Q: What chemical problem does this site pose for a binder?

A: The target is a bacterial DUF4258 domain-containing protein. The site mixes aromatic rings on a helix with charged side chains, mostly basic, and polar loops. A binder has to cover the rings while satisfying the polar groups around them. Nothing here is measured in a lab: the structures are computed, and each outcome is a model's judgment of the interface.

Q: The binder is a nanobody, and both chains are numbered sequentially.

Target: MQVTKHAKERMKERCGLNDKSSERLAKIAYEKGLRHGDLTGNLKKWVDKQYFYNRQANQVRLYGDKAYIFHNQKLITVIQIPHNLVKEVVRISKKGIGVGC

Starting design: QVQLQESGGGLVQAGGSLRLSCAASGNILSSYFVGWYRQAPGKEREFVAGIYGRGTFYADSVKGRFTISRDNAKNTVYLQMNSLKPEDTAVYYCAAHDPNEEKEYWGQGTQVTVSS

In silico complex, binder last:
Amino acid sequence: MQVTKHAKERMKERCGLNDKSSERLAKIAYEKGLRHGDLTGNLKKWVDKQYFYNRQANQVRLYGDKAYIFHNQKLITVIQIPHNLVKEVVRISKKGIGVGC
Amino acid sequence: QVQLQESGGGLVQAGGSLRLSCAASGNILSSYFVGWYRQAPGKEREFVAGIYGRGTFYADSVKGRFTISRDNAKNTVYLQMNSLKPEDTAVYYCAAHDPNEEKEYWGQGTQVTVSS
């Protein structure tokens, strides 16, 4: 899983992960995270807003309390989901949120 | 090729209003992320307002003062700017993109200058 320099910095800042651990978590999020099509309501609106700030993005995954923003299979950045919307991620997941960072 | 053309910029007094238009040469604005971005001298380009489907989106600095809308029949997106402040002075760019097509389109920009 490719991770940009910017995304590595964000993963270290927000998750305390080195480059190898960042690549593993990005792959897990890509495979197991909620997709755009899984989202409704205020959570979908918030995710749609992120596309205006990350115009290269063409895939998103919600995993744990973070949004992982991808171009194809390359992680561009990681964004903290607003605390009031994390409950919606858990509700949609039904299996609980996996171990994000 | 889709071309975007901005219009409606100009000089206005603080507290005044302007309406920007972004006309597209193709019928894409109803299905794309369409947004207004601005760049003041010496600053990075920043998001102002966007429209996607029935959703409208605003930067915090303009919320309540600016309104984005779309007229699909005219293939045009508008930015109504009210209660303008000197800090709104910038070149305003219209951009449209569809992440699935991996393409984005930009207009040439229109200058907005707000004097005190």

Where does it sit?

A: Binder F33, F47 and F57 gather around target F52. Binder Y37 and H97 hydrogen-bond to the target's backbone, while W106 lies against target R55.

Q: Is the design with F33→L, G50→F and P99→F predicted to bind better than the start?

A: No, far worse, and no reliable pose emerges. In CDR1, binder F33 covers target D48, Y51 and F52. In CDR2, G50 grazes F52, and in CDR3, P99 rests on target Y51 and N58. A ring replacing glycine may crowd the interface, but the mutations cannot be separated.

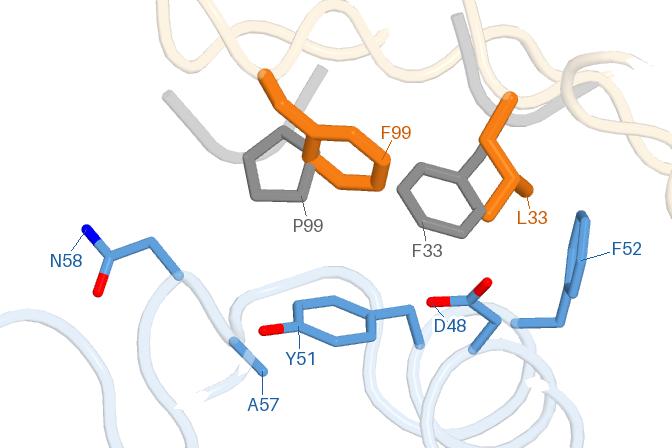
Binder P99→F and F33→L on the earlier pose near target D48, Y51, F52 and N58, with old side chains gray, new ones orange and target residues blue. These views use one predicted model apiece and draw its polar contacts as dashes; the text follows the consensus of the predictions, so the two can differ.

Q: Would F33→M and G50→S make the binder better?

A: Probably not; it looks far worse, with no dependable pose. Methionine trades a ring for a flexible chain, and serine adds bulk beside target F52. Either could be responsible.

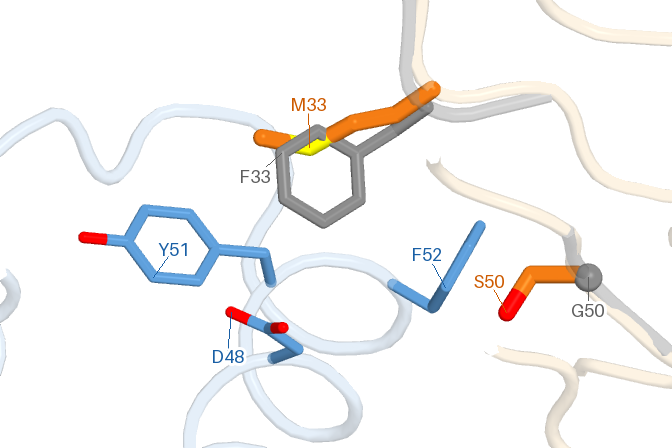
Binder F33→M and G50→S on the earlier pose, near target D48, Y51 and F52.

Q: True or false: F57→Q and E102→H would cost binding.

A: True, the predicted loss is large, and the pose is uncertain. Binder F57, in CDR2, lies across target K45, D48, K49 and F52, a surface glutamine may cover poorly. CDR3's E102, which meets target H71 and N72, also gives up its charge.

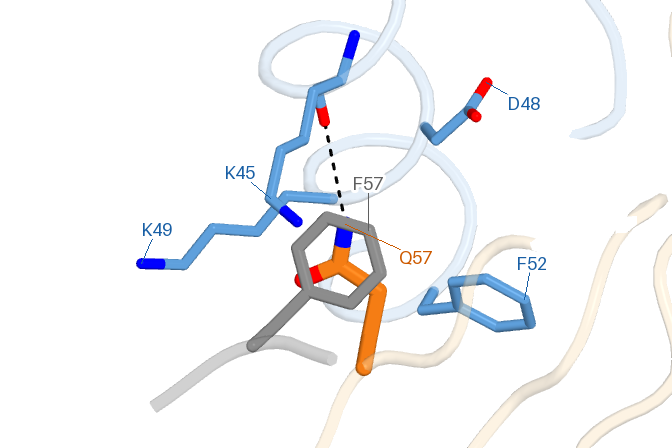
Binder F57→Q near target K45, D48, K49 and F52.

Q: Is the Y52→W, F57→L and Y58→T design a better binder?

A: No, it is predicted to be much poorer, without a trustworthy pose. Binder Y52 normally touches target D48, and Y58's backbone bonds to target K49. Position 57 again loses its ring, though the whole CDR2 change may matter.

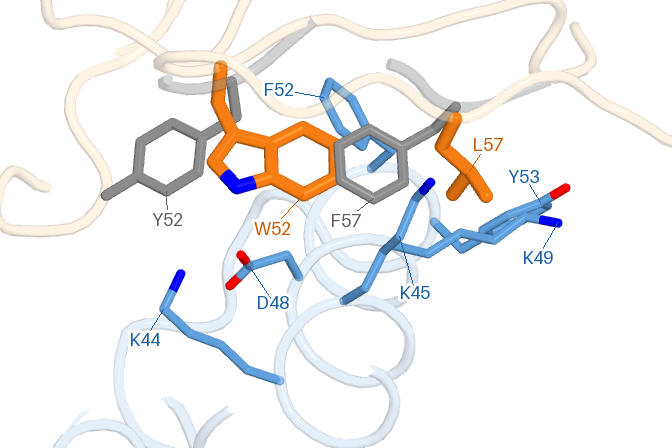
Binder F57→L and Y52→W on the earlier pose, near target D48, K49 and F52.

Q: Would F33→W, Y52→D and E102→Q help?

A: Probably not; it looks far worse and has no convincing placement. Aspartate at binder 52 could repel target D48, and tryptophan may be too large for position 33.

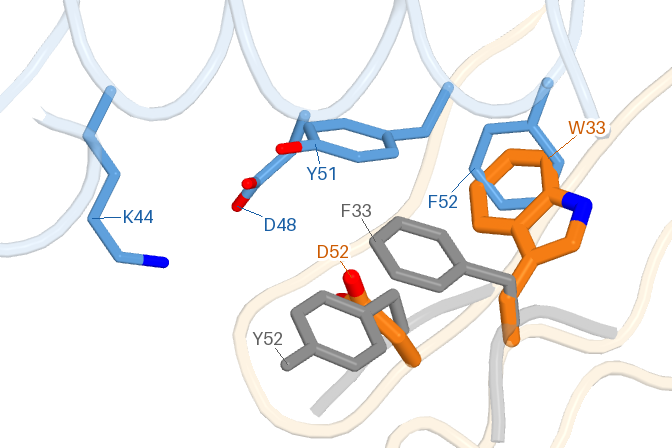
Binder F33→W and Y52→D on the earlier pose, near target D48, Y51 and F52.

Q: True or false: F33→Y, F57→Y and H97→R would cost binding.

A: False; predicted binding is retained, and the start remains the best design so far. Both tyrosines keep the packing and hydrogen-bond to target D48, with binder Y33 also bonding to target H36. Binder R97, in CDR3, reaches beyond the backbone of target Y51 to that of R55 and A57. The extra bonds bring no clear gain, perhaps because burying polar groups has a price.

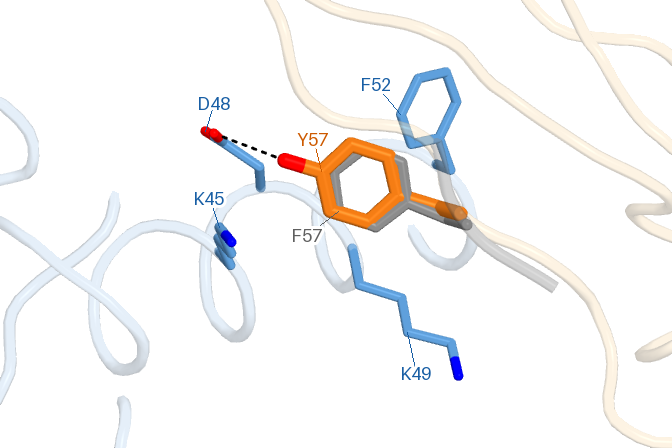
Binder F57→Y near target K45, D48, K49 and F52.

Q: Does Y52→R, Y58→S and H97→K give a better binder?

A: Yes, it is predicted to, and it becomes the best design so far. Binder R52 forms a salt bridge with target D48 and touches H36, despite the like charge of K44 nearby. Binder S58's backbone bonds to target Y53 instead of K49. Binder K97 bonds to the backbone of target Y51, R55 and A57, where carbonyls would suit its amine. Binder E104 loses its salt bridge to target R55, while framework R45 gains contact there. No single mutation can claim the gain.

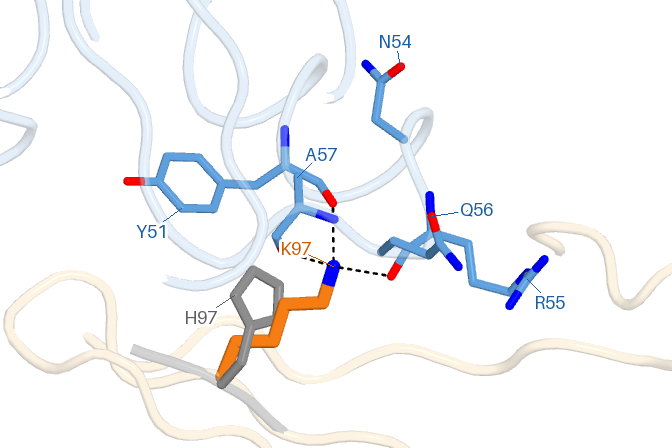
Binder H97→K near target Y51, N54, R55 and A57, with the old binder laid onto the new pose.

Q: Would adding F57→W and E101→K improve it?

A: Probably, yes, and both are carried forward. Binder W57 sets a broader ring against target D48, K49 and F52. In CDR3, K101 keeps the backbone bond to target Q59. The larger ring may help, but the contacts show no clear cause.

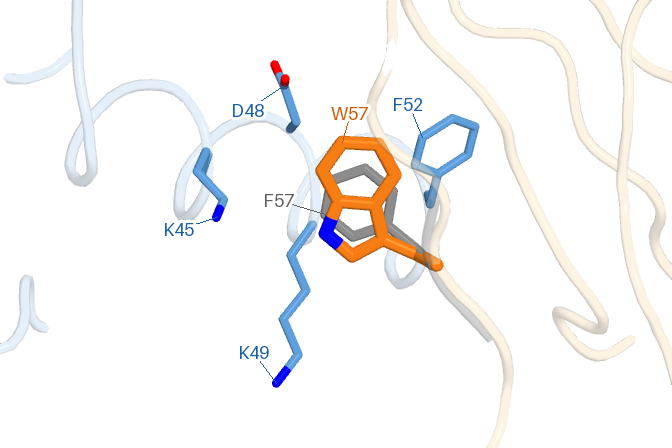
Binder F57→W near target K45, D48, K49 and F52.

Q: True or false: F33→M and N100→I would cost binding.

A: False; it gains predicted binding and becomes the best design so far. Binder M33 covers target H36, D48, Y51 and F52 as phenylalanine does, so no ring is needed here. I100 brushes target G37, where asparagine brushes Q59. CDR3 seems to resettle: P99 and K101 lose backbone bonds to target Q59, while E102 trades its bond to target Y30 for one to Q59 and a salt bridge with R35.

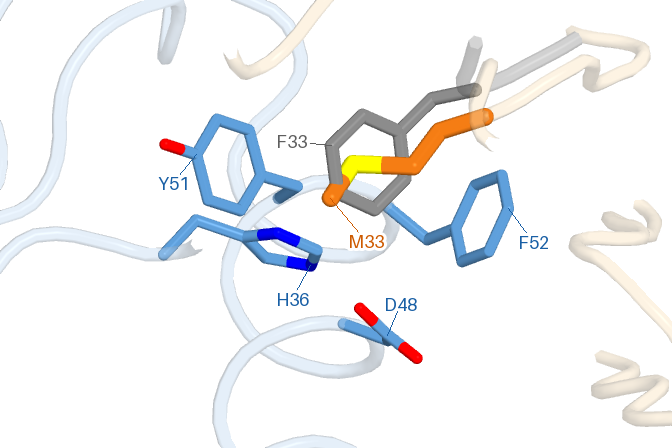
Binder F33→M near target H36, D48, Y51 and F52.

Q: Is the G35→N and E104→D design better than the best design so far?

A: No, it is predicted to be far poorer. Binder N35, in CDR1, presses on target F52, which glycine only grazes. D104 gains a hydrogen bond to target N58, but binder E102 loses its bond to Q59. Crowding at F52 is one possible cause.

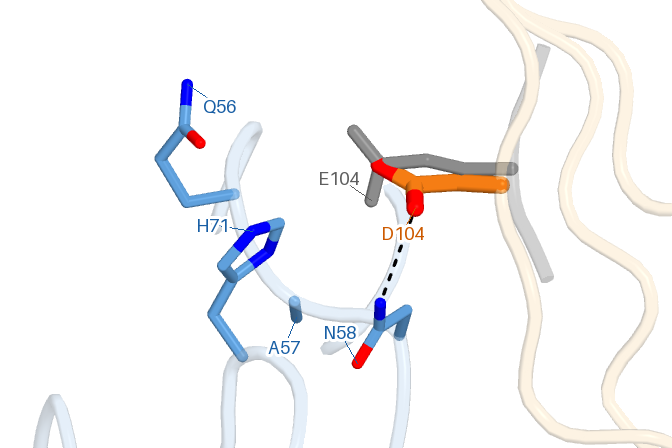
Binder E104→D near target Q56, A57, N58 and H71.

Q: Would M33→N and G50→T make it better?

A: Probably not; it looks much worse, and the pose is unresolved. Asparagine offers target Y51 and F52 less nonpolar surface, and threonine puts a branched side chain beside F52.

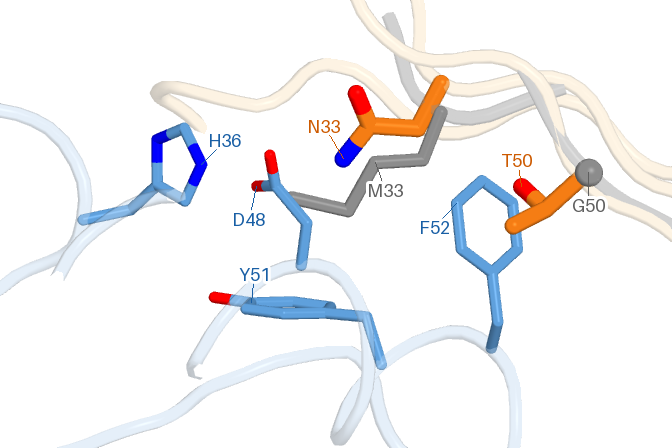
Binder M33→N and G50→T on the earlier pose, near target H36, D48, Y51 and F52.

Q: True or false: S58→T and I100→F would cost binding.

A: False; predicted binding holds level, and neither is kept. Binder 58 bonds to target Y53 through its backbone, which threonine does equally well. F100 finds no lasting partner.

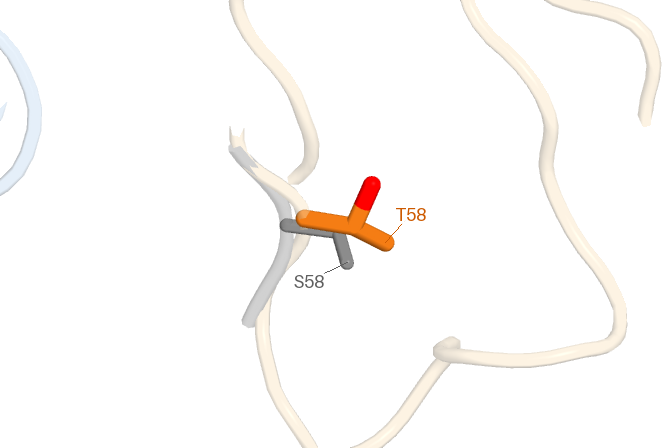
Binder S58→T, with no target residue close enough to be drawn.

Q: Does G35→N, R52→L and E104→S give a better binder?

A: No, it is predicted to be far poorer, with no reliable pose. Leucine cannot form the salt bridge with target D48, and binder 35 again gains a side chain near target F52. Binder E104 has only marginal contacts to lose.

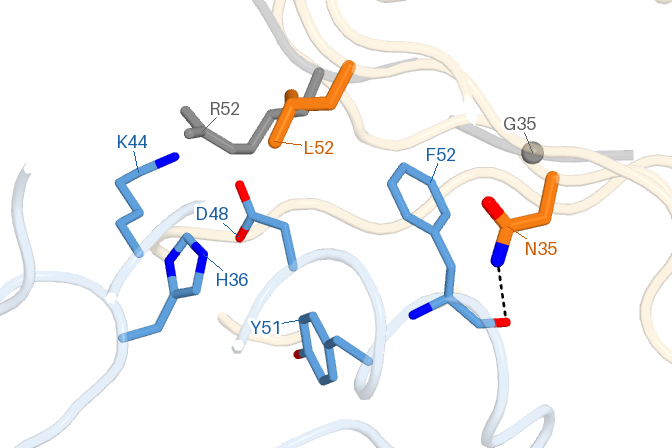
Binder R52→L and G35→N near target H36, K44, D48 and F52.

Q: Would G50→S, I51→Y and R52→Y help?

A: Probably not; it looks far worse. Binder S50 presses on target F52, while its neighbor at 51 makes no steady contact. Binder Y52 packs against target H36, D48 and F52 without the salt bridge, and S58 loses its bond to target Y53, suggesting a displaced CDR2.

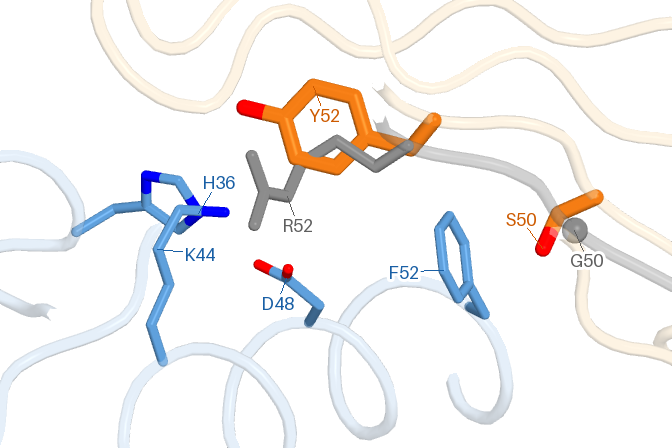
Binder R52→Y and G50→S near target H36, K44, D48 and F52.

Q: True or false: G35→A and E102→Q would cost binding.

A: True, predicted binding falls. Even alanine at binder 35 meets target F52. Neutral Q102 stays against target Q59 and gains a backbone bond to N58, but gives up salt bridges to R35 and R61. Either change could account for the drop.

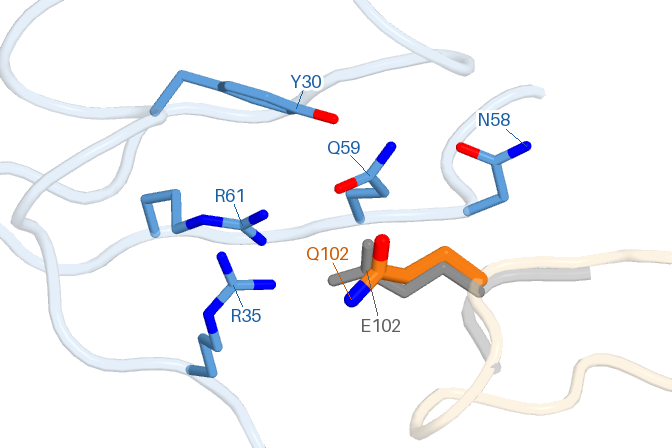
Binder E102→Q near target R35, N58, Q59 and R61.

Q: Is the I51→Y and S58→M design better?

A: No, the two are predicted to be on par, so nothing is carried forward. Binder 51 still only skims target F52, and M58 keeps the backbone bond to target Y53. Neither side chain seems important.

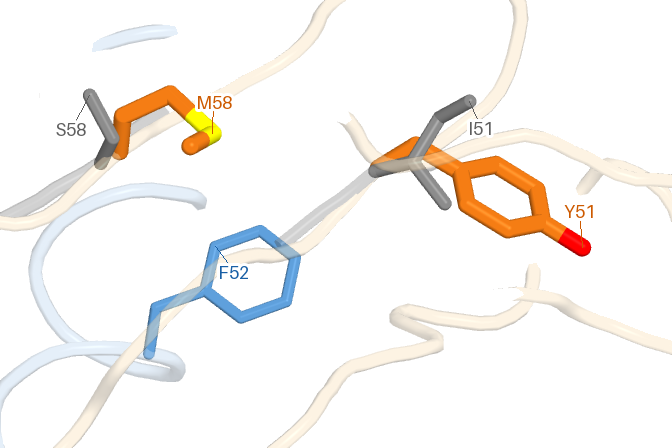
Binder S58→M and I51→Y near target F52.

Q: Would I51→V, R52→Y and E104→D make it better?

A: Probably not; it looks unchanged and is set aside. Binder V51 stays peripheral, and D104 bonds to target N58. Binder Y52 packs against target H36, D48 and F52, so the salt bridge appears dispensable. With I51→Y, R52→Y and E104→D all tolerated in some design, their earlier companions G50→S and G35→N become the likelier causes of those losses.

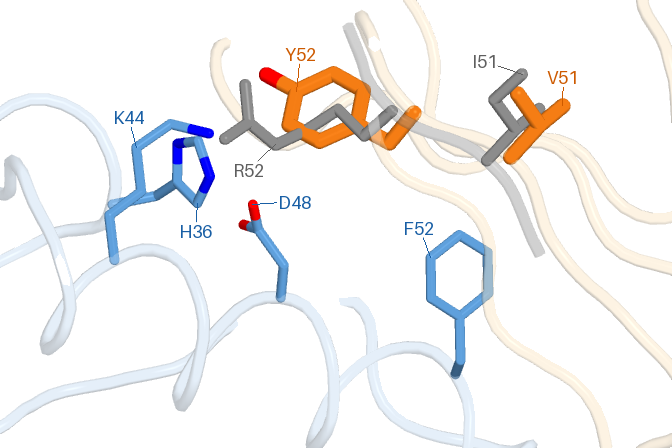
Binder R52→Y and I51→V near target H36, K44, D48 and F52.

Q: True or false: G35→S and E102→D would cost binding.

A: True, and the predicted loss is large. Binder S35 pushes against target F52. The shorter D102 keeps the salt bridge to target R61 but loses the one to R35 and the hydrogen bond to Q59. Crowding and reduced reach may both contribute.

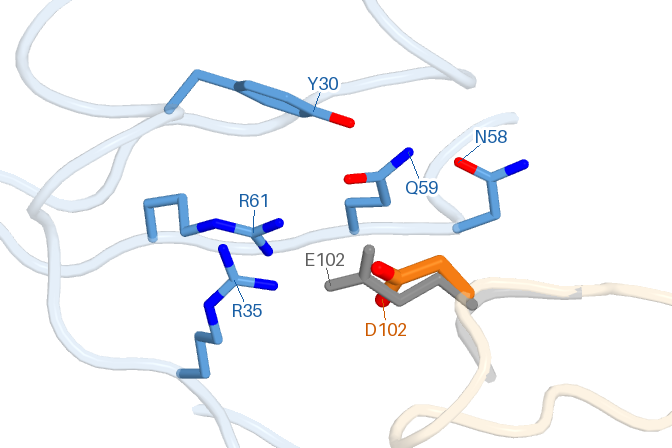
Binder E102→D near target R35, Q59 and R61.

Q: Does V34→I and E104→Q give a better binder?

A: No, it is predicted to be on par, and neither is kept. Binder I34, in CDR1, hardly reaches target F52, much like valine. Q104 rests on target N58, and its lost charge seems to matter little.

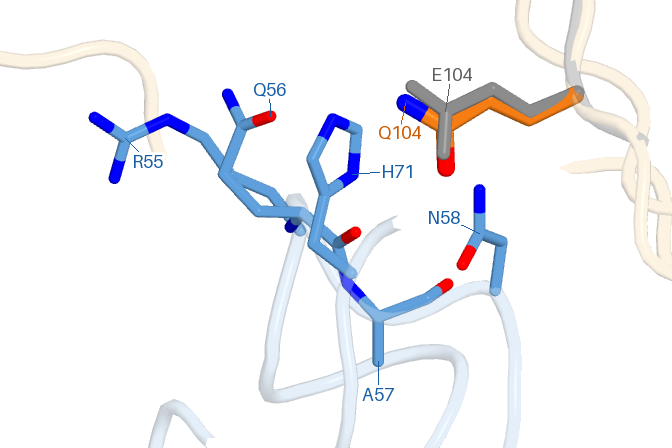
Binder E104→Q near target R55, Q56, N58 and H71.

Q: Which design is best overall?

A: The one carrying F33→M, Y52→R, F57→W, Y58→S, H97→K, N100→I and E101→K. It is predicted to bind far better than the start, with a confidently modelled interface.

Final design: QVQLQESGGGLVQAGGSLRLSCAASGNILSSYMVGWYRQAPGKEREFVAGIRGRGTWSADSVKGRFTISRDNAKNTVYLQMNSLKPEDTAVYYCAAKDPIKEKEYWGQGTQVTVSS

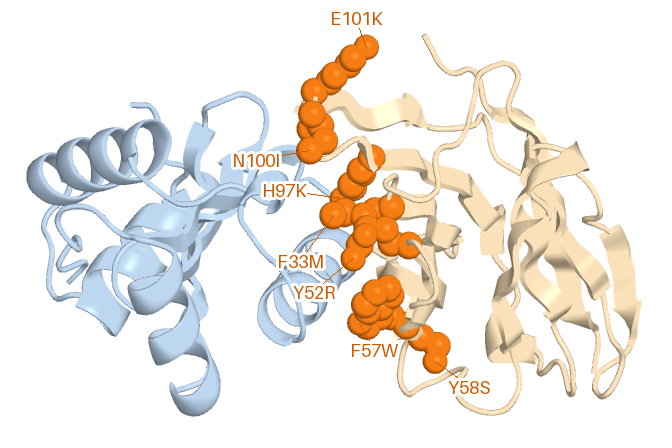
The final complex, with the target pale blue, the binder pale orange and side chains that differ from the start as orange spheres.

Q: What does this target want from a binder?

A: The predictions favor nonpolar cover around target Y51 and F52: methionine or phenylalanine at binder 33, F47, and a large aromatic at 57. Binder 52 can meet target D48 with arginine or tyrosine. Lysine at binder 97 suits the target backbone from Y51 to A57, while framework Y37, R45 and W106 surround target R55. Glutamate at binder 102 has the charge and length to span target R35 and R61. Binder 34, 51, 58, 100 and 104 are more forgiving.

The predictions argue against shortening or neutralizing binder E102, or removing the ring at 57, though these never change alone. Above all, they favor keeping binder G35 and G50. Every design that replaces either fares worse, always alongside other mutations, which suggests that target F52 needs the room glycine leaves.